Reading the interface of a minibinder with a NUDIX protein

The binder covers a surface of strands and loops, where aromatic and aliphatic side chains lie among charged and polar ones. This surface belongs to a NUDIX domain-containing protein from Actinomycetota.

Target: MNPLSLRPAVRGLVIDTDERILLVRLVFPHGAWWVLPGGGIAEGETDIDALHRELAEEIGITSPHIGALVWNRTHVFDVVDSDGVQWQGQRETVYIVRTEPFAPAPHMSPEELTAENISEIRWWTMNELHTHAGPDHLSPTDLAVHVETILRQGIPHTPFEISNIAD

Starting binder, a helical chain of 76 residues: MEELIAALKEVLEDLEEGKITLQEAASQFQAEVRNSDDIDEESKKQFAKDLFDAIFLADDDQFIVEFMESYLEELQ

Co-folded model of the target and the binder:
Amino acid sequence: MNPLSLRPAVRGLVIDTDERILLVRLVFPHGAWWVLPGGGIAEGETDIDALHRELAEEIGITSPHIGALVWNRTHVFDVVDSDGVQWQGQRETVYIVRTEPFAPAPHMSPEELTAENISEIRWWTMNELHTHAGPDHLSPTDLAVHVETILRQGIPHTPFEISNIAD
Amino acid sequence: MEELIAALKEVLEDLEEGKITLQEAASQFQAEVRNSDDIDEESKKQFAKDLFDAIFLADDDQFIVEFMESYLEELQ
Repeated sequence: MNPLSLRPAVRGLVIDTDERILLVRLVFPHGAWWVLPGGGIAEGETDIDALHRELAEEIGITSPHIGALVWNRTHVFDVVDSDGVQWQGQRETVYIVRTEPFAPAPHMSPEELTAENISEIRWWTMNELHTHAGPDHLSPTDLAVHVETILRQGIPHTPFEISNIAD
Repeated sequence: MEELIAALKEVLEDLEEGKITLQEAASQFQAEVRNSDDIDEESKKQFAKDLFDAIFLADDDQFIVEFMESYLEELQ
């Protein structure tokens, strides 16, 4: 019995000293999502290497302090990616990244941002996360709850497995 | 292009009628786009990337369905 072929990905829970969370807005024809910065892990990269690369590209930070792995997220869904590779899902690992406040500055051309569907990158306060009522979506849906758990209870001994089904 | 549009409409109708699962619909929809002569290669790559993101960002199936519906609408 072979394990599922899951496309590996990594994201950063980027928290500044004011407890703001950095999110990236992805736009699709029918809606938009605010997501943690990150992306797929390339062949030959560690997840830490990939996270360094993705944070530099998407938010312009080049020497982040990458902390503990805090969350995992698994989707099971057969799909072919843009390189023609067949996957049975995606496995995301999320690391906490603590930083001083800064203004995000992606190292991406306008054309690259458009191809990635990136329309905005900004800090969110915990109040904004808790009171957010749409129309944009948050990924994961319960992001505010998960972040508050980290801030109030600290880093879990075992990375928390995020549920993909919103009730 | 009319053949592609008709094929994609049939996939979404079959999904709505419960004849196929969302997984089956997404696979068929993706195959129709990938195999079409009416979509250039760069647009095929962008579609594959956007569908991949729609699937793995969403916490509910309806977003995936609406993505496919929106893509079909844009072709028309």

All structures and outcomes here come from comparing computer predictions, and none is measured. Each variant carries a pair of swaps in the binder and is judged against the baseline, the best design so far.

Problem: Suppose the binder has methionine in place of Phe52 and serine in place of Ala58. What happens to binding?

Solution: Predicted binding increases, and this variant becomes the baseline. Met52, in the third helix, keeps the ring's contacts with target Arg7, Val79 and Asp81 but leaves Gln90. Loop residue Ser58 touches target Trp33, as alanine does. A flexible chain may fit better at 52, though either swap could be responsible.

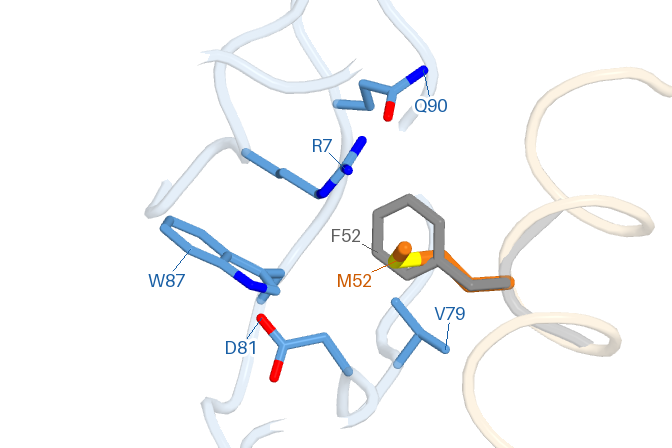
Methionine (orange) in place of Phe52 (gray), with target Arg7, Val79, Asp81 and Gln90 in blue. The close-ups each come from a single predicted structure, whose polar contacts are dashed; the description keeps to bonds found in a majority of the models.

Problem: Could tryptophan in place of Phe67 and arginine in place of Glu74 give a tighter hold?

Solution: No, the predicted hold stays similar. In the fourth helix, Trp67 still rests on target Phe28 and His30 and adds a backbone hydrogen bond to His30, while Arg74 only grazes target Pro29. The baseline stands.

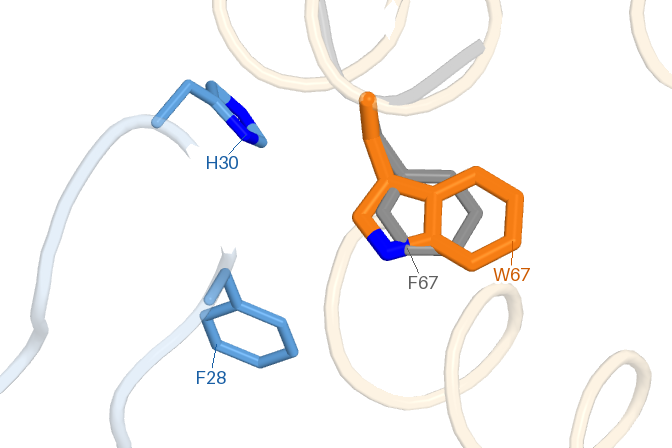
Tryptophan in place of Phe67, beside target Phe28 and His30.

Problem: Does a variant with valine in place of Asp53 and isoleucine in place of Asp59 outperform the baseline?

Solution: No, it is predicted to underperform. Valine preserves the contact with target Phe28. In the loop, however, isoleucine cannot reproduce Asp59's salt bridge with target Arg73 or its hydrogen bonding to Thr141, which is the likelier cost.

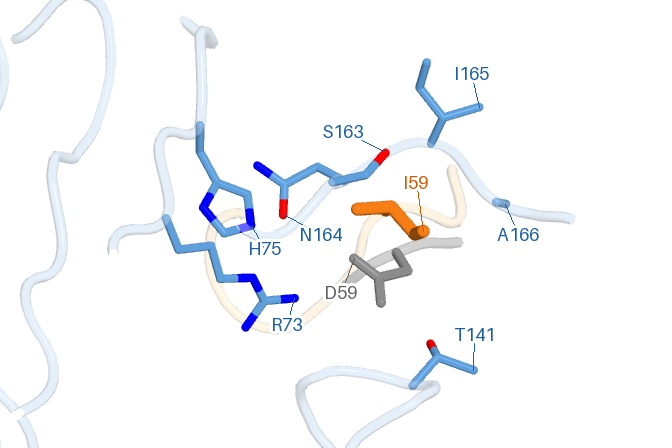
Isoleucine in place of Asp59, near target Arg73, Thr141 and Asn164.

Problem: Are arginine in place of Phe56 and phenylalanine in place of Glu74 predicted to strengthen or weaken binding?

Solution: Neither; predicted binding stays about the same. Arg56 gives up the ring's packing on target His75, Val79 and Gly89. It gains a salt bridge with target Glu92, perhaps offset by the like charge of nearby Arg11. Phe74 finds no lasting partner.

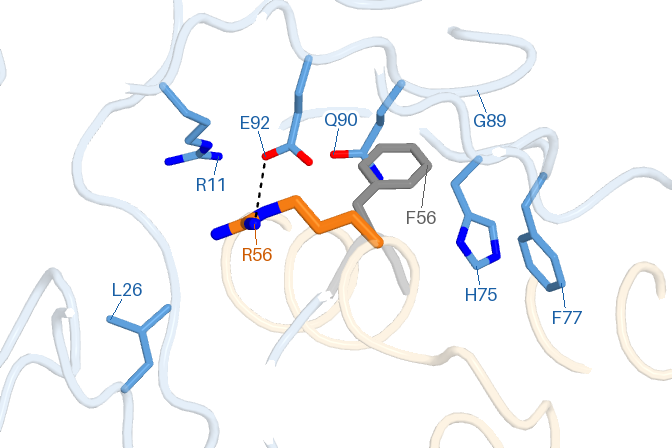
Arginine in place of Phe56, with target Arg11, His75, Gln90 and Glu92.

Problem: What happens to binding with tryptophan in place of both Ala26 and Phe67?

Solution: Predicted binding falls sharply. Trp26, in the second helix, still meets target Phe77, while Trp67 loses target Phe28. Since an earlier variant tolerates Trp67, suspicion falls on the bulky ring at 26, where alanine already reaches the target.

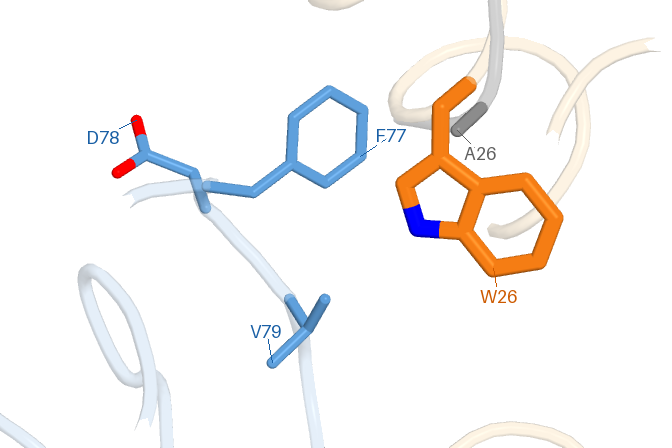
Tryptophan in place of Ala26, by target Phe77, Asp78 and Val79.

Problem: Could aspartate in place of Phe56 and tyrosine in place of Phe63 tighten the hold?

Solution: No, the modelled hold is looser. Asp56 forms a salt bridge with target Arg7 and a hydrogen bond to Gln90, but abandons His75, Val79 and Gly89. Tyr63 keeps target Trp33 and trades Phe28, His30 and Gly31 for His137. The new polar bonds may not repay the lost packing.

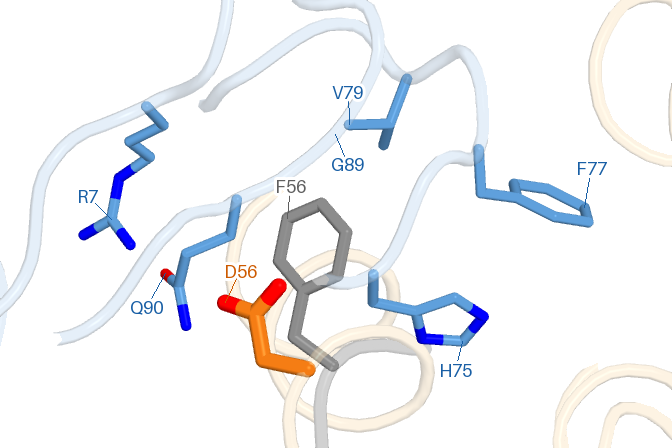
Aspartate in place of Phe56, among target Arg7, His75, Val79 and Gln90.

Problem: With phenylalanine in place of Gln23 and asparagine in place of Ala48, does the binder outperform the baseline?

Solution: No, they are predicted to perform alike. Phe23 stays on target Phe77 but lacks glutamine's hydrogen bond to the Asp78 backbone. Asn48 exchanges packing on target Ser82 for a hydrogen bond to the Asp81 backbone, so loss and gain may cancel.

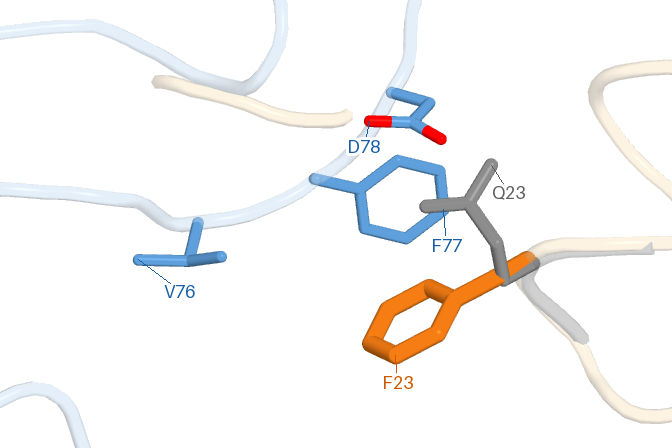
Phenylalanine in place of Gln23, next to target Phe77 and Asp78.

Problem: Should tyrosine in place of Arg34 and glutamine in place of Glu74 strengthen or weaken binding?

Solution: Neither; the prediction hardly moves. Arg34 only brushes target Val80, and tyrosine makes no stable contact. Gln74 lies against target Pro29 as glutamate does, suggesting that the charge matters little there.

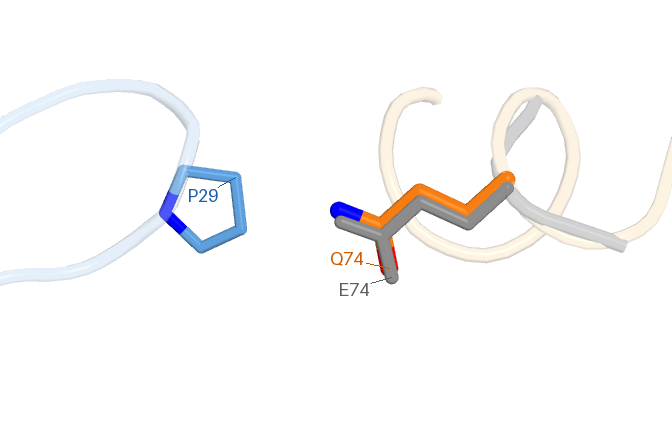
Glutamine in place of Glu74, beside target Pro29.

Problem: Take isoleucine in place of Phe56 and leucine in place of Phe63. What happens to binding?

Solution: Predicted binding stays put. Ile56 retains target His75 and Gln90 but no longer reaches Val79 or Gly89, and Leu63 settles on target Trp33 and His137. Neither position appears to require an aromatic ring.

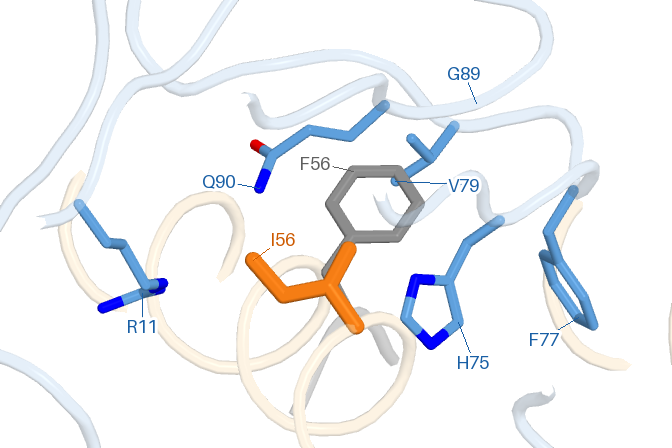
Isoleucine in place of Phe56, with target His75, Val79, Gly89 and Gln90.

Problem: Could isoleucine in place of Leu22 and glutamine in place of Asp50 give a firmer grip?

Solution: No, the computed grip is similar. Ile22 covers target Phe77 as leucine does. The longer Gln50 keeps the hydrogen bond to target Asn117, adds one to the Val27 backbone and touches Phe28. Binder Gln23 meanwhile loses its hydrogen bond to target Asp78, which may offset these gains.

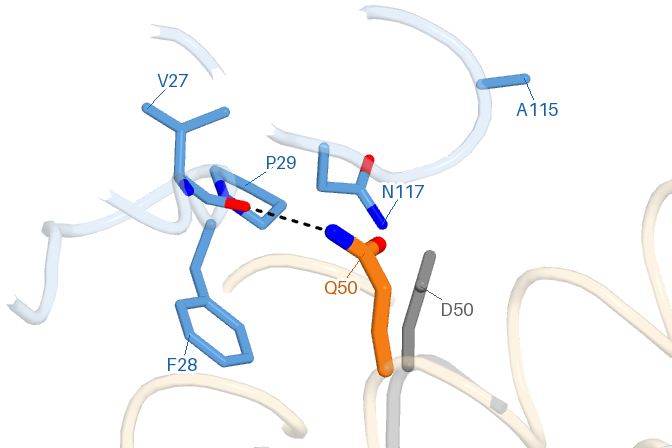
Glutamine in place of Asp50, near target Val27, Phe28 and Asn117.

Problem: Does the variant with lysine in place of Ser58 and leucine in place of Asp59 beat the baseline?

Solution: No, it is expected to bind less well. Lys58 shifts from target Trp33 to His75, and Leu59 touches Trp33 while forfeiting the bonds to Arg73 and Thr141. A second setback with a nonpolar residue at 59 points to the carboxylate's value, although neither variant isolates it.

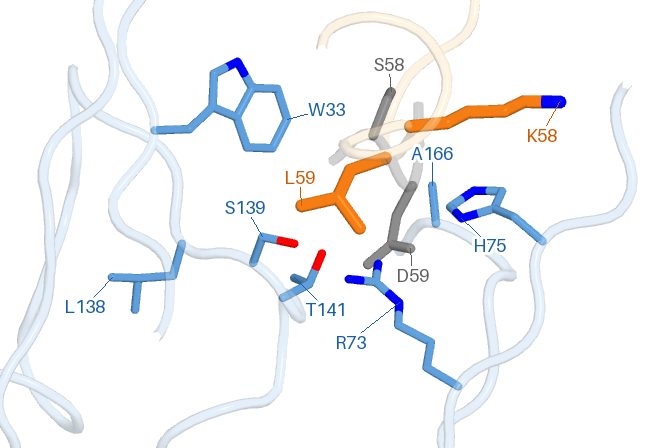
Lysine in place of Ser58 and leucine in place of Asp59, with target Trp33, Arg73, His75 and Thr141.

Problem: Are phenylalanine in place of Leu51 and histidine in place of Phe63 predicted to strengthen or weaken binding?

Solution: They are predicted to strengthen it, and both enter the baseline. Residue 51 has no steady target contact before or after. His63 sits on target Trp33 and His137, leaving Phe28, His30 and Gly31, while binder Ser70 gains target His30. Tyrosine and leucine at 63 make a similar move without benefit, so the contacts do not explain the gain.

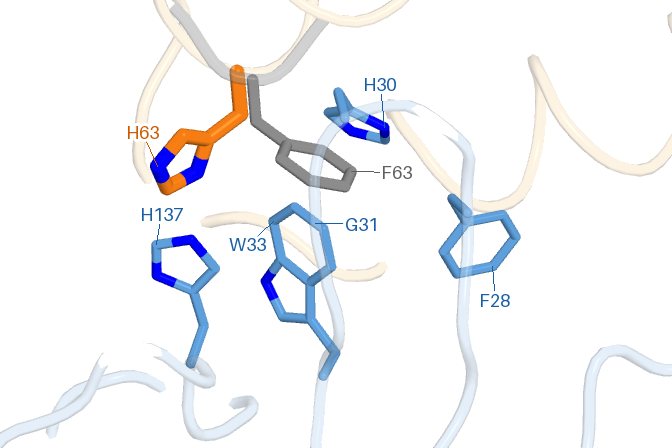
Histidine in place of Phe63, with target Phe28, His30, Trp33 and His137.

Problem: What do serine in place of Ala54 and alanine in place of Leu57 do to binding?

Solution: Predicted binding drops steeply. Ser54 gains contact with target Phe28 and a hydrogen bond to His30. But Leu57, ending the third helix, nestles among target Phe28, Trp33 and Val35, and of these alanine reaches only Trp33. An underfilled hydrophobic patch is the probable cause.

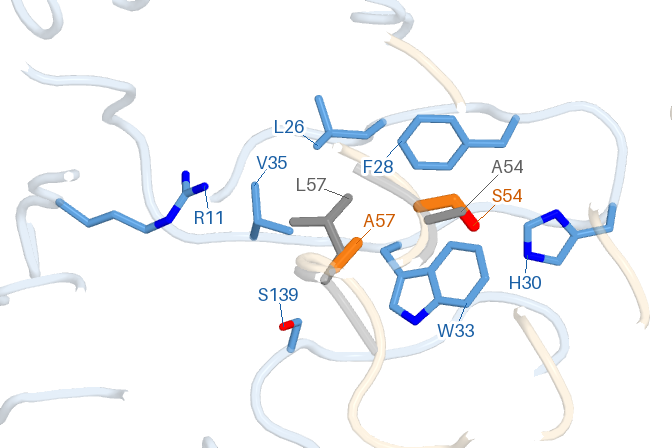
Alanine in place of Leu57 and serine in place of Ala54, by target Phe28, His30, Trp33 and Val35.

Problem: Could leucine in place of Arg34 and glutamate in place of Asp61 improve the hold?

Solution: No, the predicted hold is much the same. Leu34 makes fuller contact with target Val80, and Glu61 loses a faint touch on target Ile165. Both positions seem peripheral, and the baseline is unchanged.

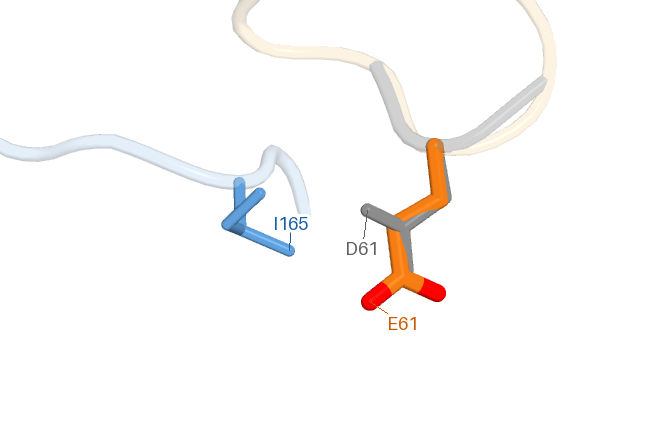
Glutamate in place of Asp61, near target Ile165.

Problem: Does alanine in place of Ile64, with tryptophan in place of Phe67, outperform the baseline?

Solution: No, it is predicted to do far worse, and no reliable bound arrangement emerges. In the baseline, Ile64 lies against target Phe77 and Phe67 against target His30. Trimming Ile64 may remove important hydrophobic support, although Trp67 could contribute in this setting.

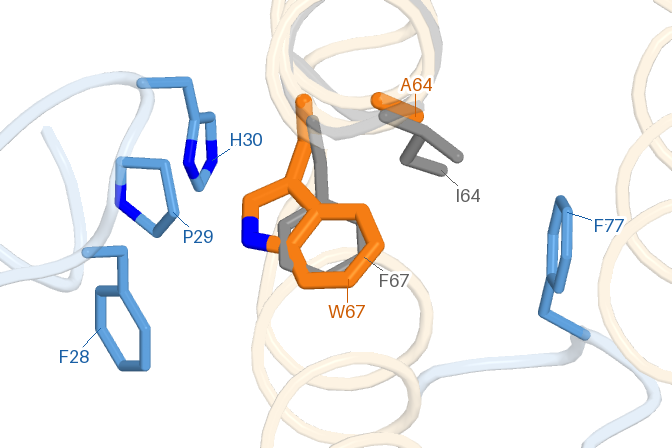
Tryptophan in place of Phe67 and alanine in place of Ile64, overlaid on the baseline pose with target His30 and Phe77.

Problem: Should proline in place of Asp50 and lysine in place of Phe56 strengthen or weaken binding?

Solution: They are predicted to weaken it greatly, with the binder's placement too uncertain to read new contacts. Proline cannot make Asp50's hydrogen bond to target Asn117 and may disrupt the third helix. Lysine could also sacrifice Phe56's packing, but the earlier tolerance of arginine makes proline the stronger suspect.

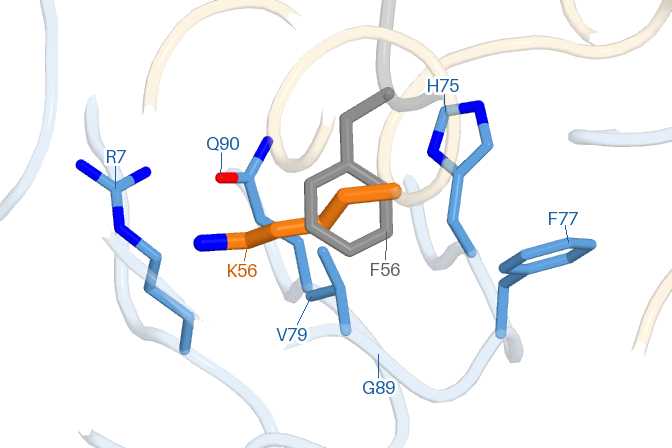
Lysine in place of Phe56, overlaid on the baseline pose with target His75, Val79 and Gln90.

The best design overall carries Phe51, Met52, Ser58 and His63. It is predicted to bind better than the starting binder, with a confidently modelled interface.

Its sequence: MEELIAALKEVLEDLEEGKITLQEAASQFQAEVRNSDDIDEESKKQFAKDFMDAIFLSDDDQHIVEFMESYLEELQ

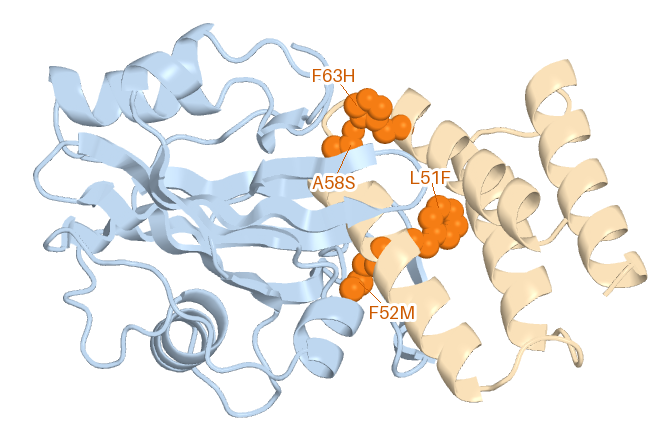
The final complex, with the target pale blue, the binder pale orange and the changed side chains as orange spheres.

What does this target want? With swaps tested only in pairs, the lessons are inferences. The predictions favor a substantial hydrophobic side chain at binder position 57, against target Phe28, Trp33 and Val35, and aspartate at 59, facing target Arg73 and Thr141. Around target Phe77, they favor leucine or isoleucine at 22, a small residue at 26 and isoleucine at 64.

Position 56, beside target His75 and Gln90, accepts phenylalanine, isoleucine or arginine in the pairs tried, and position 50 accepts aspartate or glutamine for bonding to target Asn117. Met52 with Ser58, and Phe51 with His63, are favored as pairs, while 34, 61 and 74 seem permissive. The predictions argue against shrinking 57 or 64, tryptophan at 26, nonpolar residues at 59, aspartate at 56 and proline within the third helix.